Scientist: The target is a phage protein from Lactobacillus crispatus: MTKLKYYEASADNDNFAVVEATSPGQAKYKYIQGDVVPFFEGYDNSDCEFTEVRVRRLKKLDNFEPNDTFNILKTLITQYSWTFSDGFCELDDSSYSDESLRHYLEYGDVDFQED

The starting design is a 74-residue minibinder: SKKITITIYLEEYDGNEYVNAEIDYDDDDDDYDADYIYYIDGRIIDKNGDIFIAEDFDGDLFRFDLKNKTVVEL

Here is the predicted structure of the unmutated complex.
Amino acid sequence: MTKLKYYEASADNDNFAVVEATSPGQAKYKYIQGDVVPFFEGYDNSDCEFTEVRVRRLKKLDNFEPNDTFNILKTLITQYSWTFSDGFCELDDSSYSDESLRHYLEYGDVDFQED
Amino acid sequence: SKKITITIYLEEYDGNEYVNAEIDYDDDDDDYDADYIYYIDGRIIDKNGDIFIAEDFDGDLFRFDLKNKTVVEL
Repeated sequence: MTKLKYYEASADNDNFAVVEATSPGQAKYKYIQGDVVPFFEGYDNSDCEFTEVRVRRLKKLDNFEPNDTFNILKTLITQYSWTFSDGFCELDDSSYSDESLRHYLEYGDVDFQED
Repeated sequence: SKKITITIYLEEYDGNEYVNAEIDYDDDDDDYDADYIYYIDGRIIDKNGDIFIAEDFDGDLFRFDLKNKTVVEL
């Protein structure tokens, strides 16, 4: 089984995405072209300068397929300190549960109540 | 044993040449830490044999030695 390589990519500490790439330069190229892991599709980064894009290797994602959204996001939150927001509340490592991530992925909502 | 692995990549984009150093502080026996890989990169502004000078986005200059696989800030 061939391991995949993943990079975090961003511009100006914003528009964070995950990219599958063989090198940091390819990761920057793919980020600018919008060739990102599916969950992060949708933003147009084509105006970024090559050196404006910052990348970071995400080794702990290497066992996941690019469409394994749940495990990618779980790892980003619990191992890489990423946060996800619905505009009101944040899902981060301190508030993390598998149930909260499943809810976020299905409804786009971070703040939910279990009774 | 502990190892520092530096990989230097050369890239071309939109008519410019770039150099990247991927610096992996990974120990062969301990590879679970998410924060041990770093990078330094920039647009190449000077070449002399295996020595490249590059400017990053912030304007900082770095000297890359492609033969000895080192990078230092100037």

What is the site like?

Colleague: The target offers a helical stretch including P24, G25, K28, Y29 and I32, a patch from E49 to E52, and a basic run of R54, R56, R57, K59 and K60. All structures and outcomes here are computed, and none has experimental backing. The starting design has no reliably predicted pose.

Scientist: Is the binder predicted to bind better with A34->D and F57->Y?

Colleague: Yes, better, so both carry forward. Binder loop residue D34 rests against target K59 and Y80, hydrogen bonding to the K59 backbone and to Y80. Y57, in another loop, lies against target E49, T51 and E52, and hydrogen bonds to E52. Both add polar groups that the old side chains lack, but their effects can't be separated.

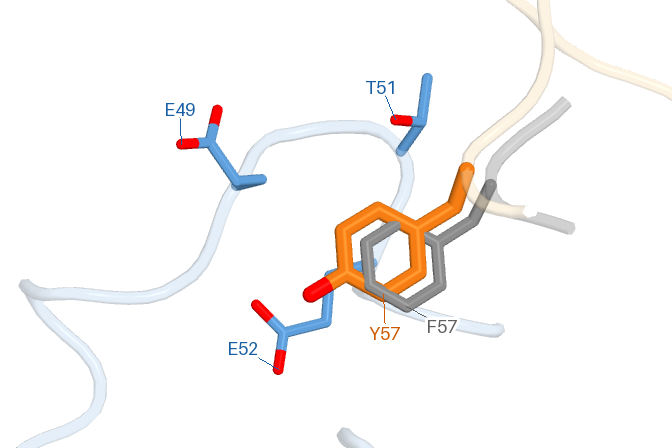
F57->Y beside target E49, T51 and E52, with the old side chain gray, the new one orange and target residues blue. Dashes in these pictures mark polar contacts in a single prediction; the text counts only contacts that most of the models share.

Scientist: Would Y13->I with Y57->E hurt how it sticks?

Colleague: Yes, it's predicted to hurt. In the best design so far, Y13 on the binder's first strand nestles against target Y29, I32 and F50. The variant has no dependable pose. Isoleucine may cover that hydrophobic patch poorly, and glutamate at 57 may repel target E49 and E52.

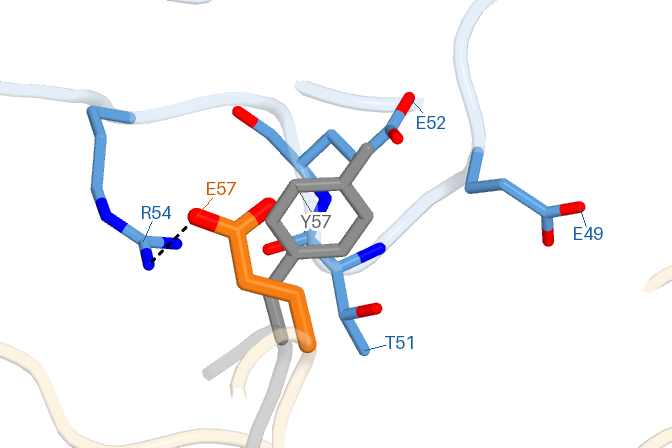
Y57->E with target E49, T51, E52 and R54.

Scientist: Does D31->Y reduce binding?

Colleague: No, predicted binding increases, and Y31 stays. Neither side chain at this loop position keeps a steady contact with the target, so the contacts don't explain the gain.

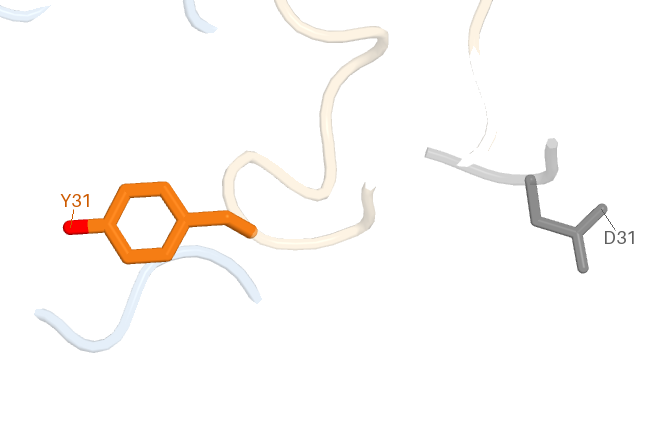
D31->Y, with the old binder laid onto the new pose and no target residue close enough to draw.

Scientist: What is the impact of D33->R, D35->N and E55->D?

Colleague: Predicted binding strength decreases. Binder D33 forms a salt bridge with target K60, while D35 grazes target K59 and E55 grazes target T51. With the substitutions, the pose becomes uncertain. Removing negative charge and adding arginine beside lysines could be unfavorable, though no single change is isolated.

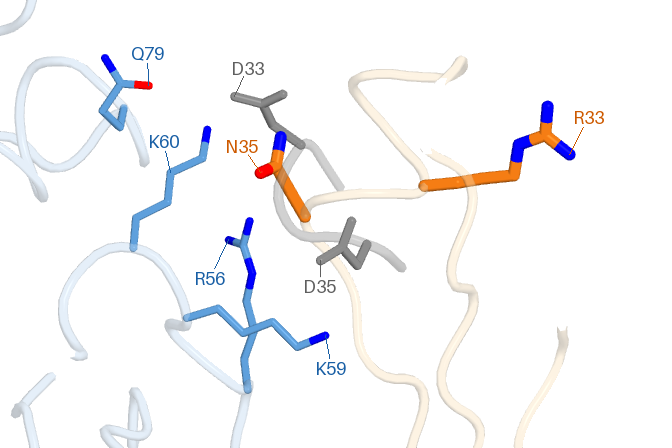
D35->N and D33->R laid onto the earlier pose, with target R56, K59, K60 and Q79.

Scientist: Does E11->D improve complementarity?

Colleague: No, predicted binding worsens sharply. E11, on the binder's first strand, fits against target G25 and F50, and the variant cannot be placed with confidence. Aspartate keeps the charge but is a carbon shorter, which may fit less well in this version of the binder.

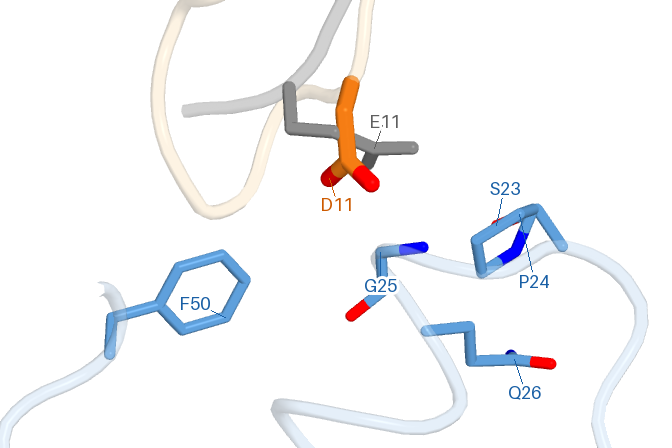
E11->D with target S23, P24, G25, Q26 and F50.

Scientist: How would you rate Y9->W, D34->T and Y57->L?

Colleague: Very harmful, most likely. Binder Y9 sits on target S23 and P24, D34 hydrogen bonds to target K59 and Y80, and Y57 covers target E49, T51 and E52. No trustworthy pose remains after the changes. Extra bulk at 9, lost charge at 34 or the missing ring at 57 could each contribute.

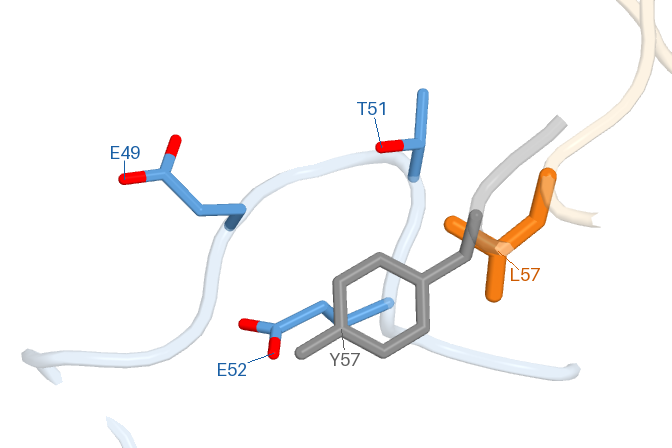
Y57->L with target E49, T51 and E52.

Scientist: Does it bind better with E22->Q, I37->R and Y39->I?

Colleague: No, it's predicted to be far worse. Binder E22 only brushes target Y7. On the binder's third strand, though, I37 leans on target R57 and K59, and Y39 spans target Y7, P24, V55, R56 and R57. The variant's placement is unresolved. Plausibly, arginine is repelled by those basic neighbors and isoleucine can't replace the broad ring.

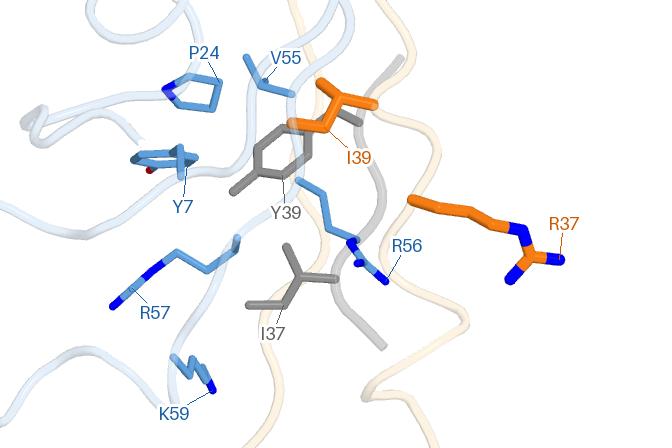
Y39->I and I37->R with target Y7, P24, V55, R56, R57 and K59.

Scientist: Would L61->I hurt?

Colleague: Yes, the prediction is worse. This position on the binder's fifth strand has no lasting target contact with either residue, so the contacts offer no explanation.

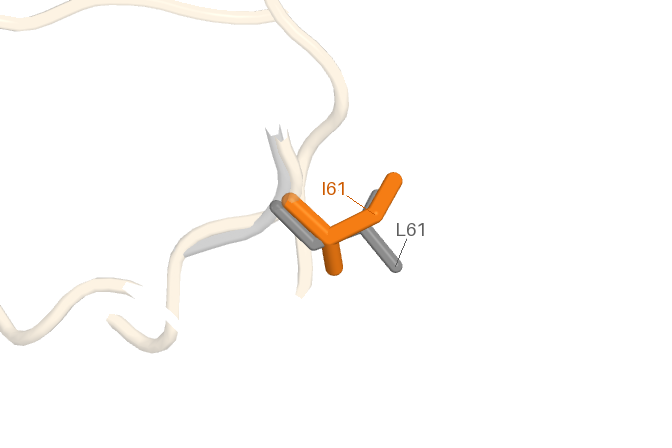
L61->I, with no target residue near enough to draw.

Scientist: Does E11->P reduce binding?

Colleague: Yes, it's expected to reduce it. Binder E11 lies against target G25 and F50, whereas the proline variant has no reliable pose. Proline lacks a backbone amide hydrogen and restricts the chain, so it may distort this strand.

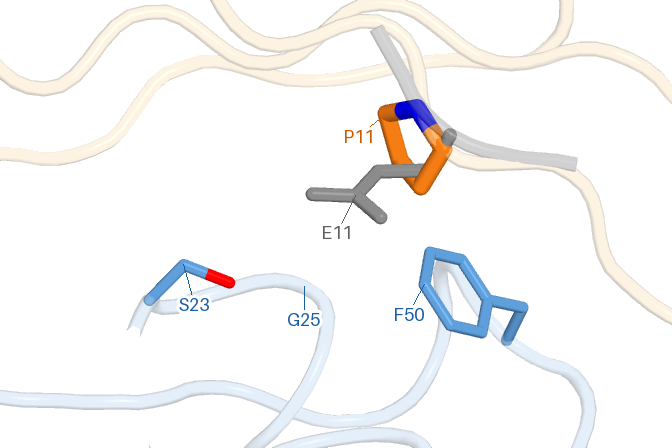
E11->P with target S23, G25 and F50.

Scientist: What is the impact of Y13->I alone?

Colleague: Predicted binding strength falls steeply. Binder Y13 covers target Y29, I32 and F50, and replacing it is enough to leave the pose uncertain. Being hydrophobic seems insufficient here. The patch probably needs the reach and flat face of a ring.

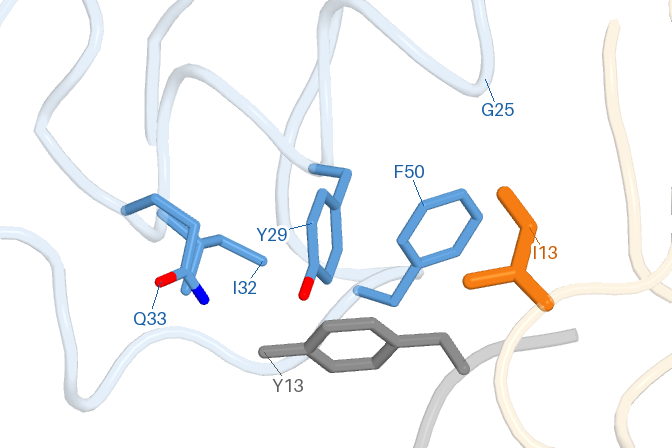
Y13->I with target G25, Y29, I32, Q33 and F50.

Scientist: Do N20->D, D24->E and D33->L improve complementarity?

Colleague: Yes, predicted binding improves, and all three carry forward. On the binder's second strand, D20 keeps the old contact with target P24 and adds a salt bridge to target K28. The longer E24 forms a salt bridge with target K59, which D24 only skims. Binder E11 also gains a hydrogen bond to target S23. L33 gives up the bridge to target K60 and makes no steady contact, so the new pairings may outweigh that loss.

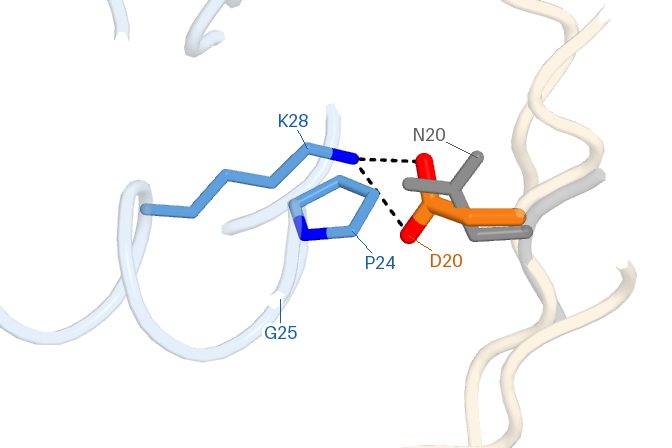
N20->D with target P24, G25 and K28.

Scientist: How would you rate D56->N?

Colleague: Beneficial, most likely, and it joins the best design so far. Either residue, on the binder's fourth strand, scarcely meets target T51. Elsewhere, binder Y39 gains contact with target Y7, and binder D58 forms a salt bridge with target R54. Removing a charge near the target's acidic patch may let the binder settle differently.

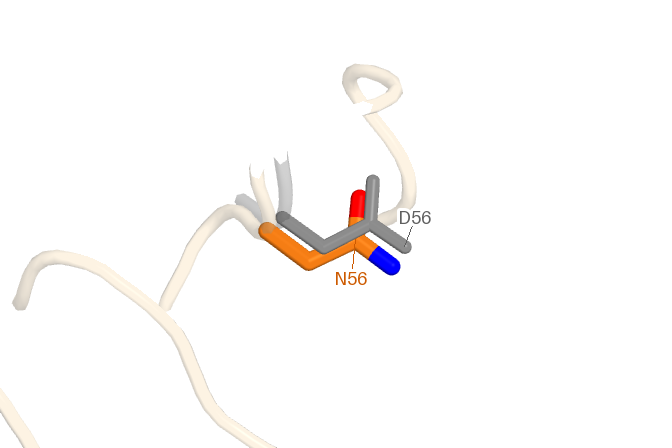
D56->N, with no target residue close enough to show.

Scientist: Does it bind better with Y9->L, Y13->L and N56->Q?

Colleague: No, much worse in the prediction. The changes remove the binder's rings from target S23 and P24 and from target Y29, I32 and F50, and also lengthen a side chain that only grazes target T51. No convincing pose emerges. Losing Y13 is a likely contributor, given the isoleucine result.

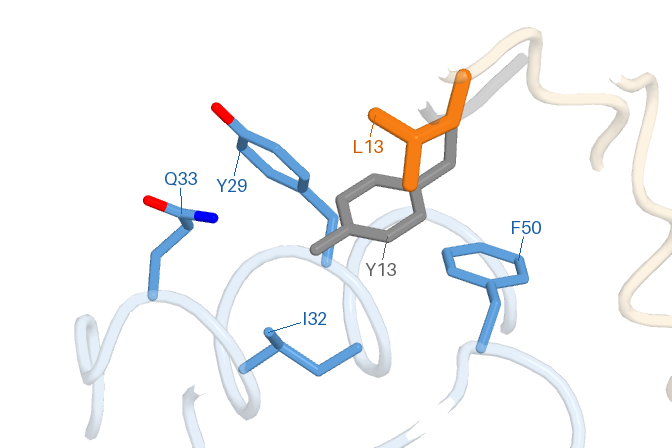
Y13->L laid onto the earlier pose, with target Y29, I32, Q33 and F50.

Scientist: Would L61->I hurt the current binder?

Colleague: No, likely no real effect, and L61 stays. Again, neither residue holds a contact with the target. The earlier penalty may depend on the rest of the sequence, or reflect variation between predictions.

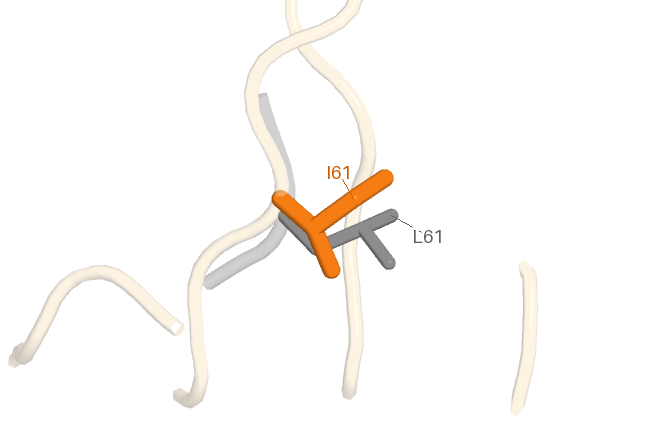
L61->I, with no target residue within drawing range.

Scientist: Does E11->D reduce binding in this version?

Colleague: Yes, predicted binding drops greatly, and the binder adopts a different pose. Where E11 rests on target G25 and F50, D11 contacts target S23 and hydrogen bonds to it and to the G25 backbone. Those bonds apparently don't compensate for the shift and the lost F50 contact.

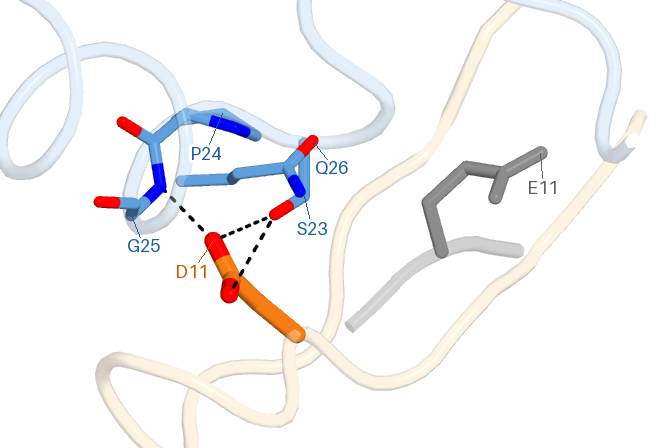
E11->D, with the old binder laid onto the new pose, beside target S23, P24, G25 and Q26.

Scientist: What is the impact of E24->Q, D35->K and D41->K?

Colleague: Predicted binding strength decreases greatly. Binder E24, D35 and D41 form salt bridges with target K59, R56 and K28, respectively. The variant neutralizes the first acid, reverses the charge of the others and has no reliable pose. Attraction probably gives way to repulsion, though each substitution's share is unknown.

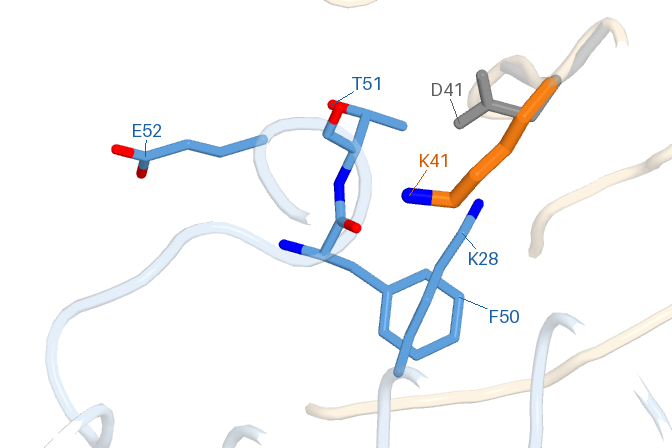
D41->K laid onto the earlier pose, with target K28, F50, T51 and E52.

Scientist: Do E11->D, D26->S and N56->S improve complementarity?

Colleague: Yes, predicted binding improves, and all three are kept. This time binder D11 retains the contacts with target G25 and F50. Position 26 has no steady contact before or after, and S56 loses the faint touch on target T51. Binder E22 and Y39 also lose contact with target Y7, and Y39 loses a hydrogen bond to the target's R57 backbone. The contacts don't explain the gain. Since E11->D alone fares badly, the serines may change how it is accommodated.

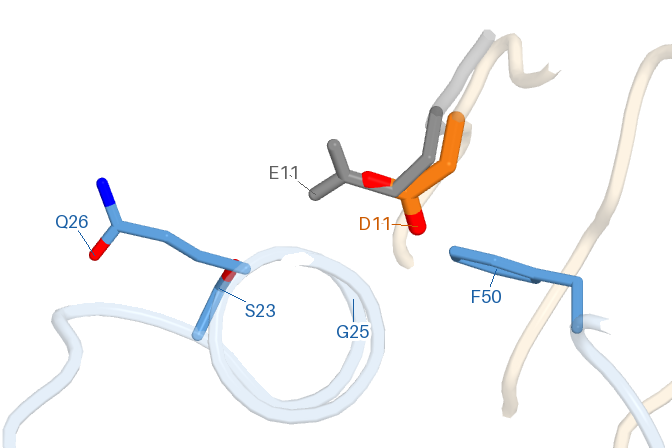
E11->D with target S23, G25, Q26 and F50.

Scientist: Which design is best overall?

Colleague: That last one, which has a confidently modelled interface and is predicted to bind far better than the start: SKKITITIYLDEYDGNEYVDAEIEYSDDDDYYLDDYIYYIDGRIIDKNGDIFIAESYDGDLFRFDLKNKTVVEL

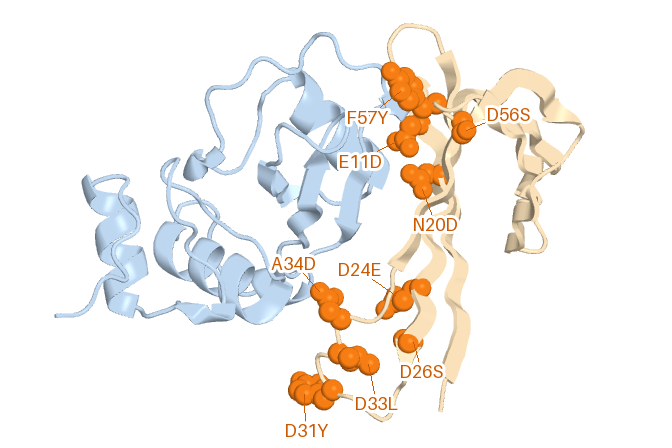
The final complex, with the target pale blue, the binder pale orange and side chains that differ from the start as orange spheres.

Scientist: So what does this target want from a binder?

Colleague: The predictions favor tyrosines on its exposed packing surfaces. The clearest case is binder Y13 on target Y29, I32 and F50. Binder Y9 covers target S23 and P24, Y39 covers target P24 and V55, and Y57 covers target E49, T51 and E52, though these are changed only in combinations. Binder Y18 on target F50 and T51 is untested, and hydrophobic I37 adds contact with target R57.

They also favor acids facing the target's basic residues: binder D20 and D41 at K28, E24 at K59, D58 at R54, and D34 against K59 with a hydrogen bond to Y80. Binder position 11 suits an acid that rests on target G25 and F50, with aspartate favored only alongside the serines at 26 and 56. A small neutral residue appears to suit 56.

The predictions argue against trading the interface tyrosines for aliphatic side chains, putting proline at binder position 11, or placing positive charge opposite the target's lysines and arginines.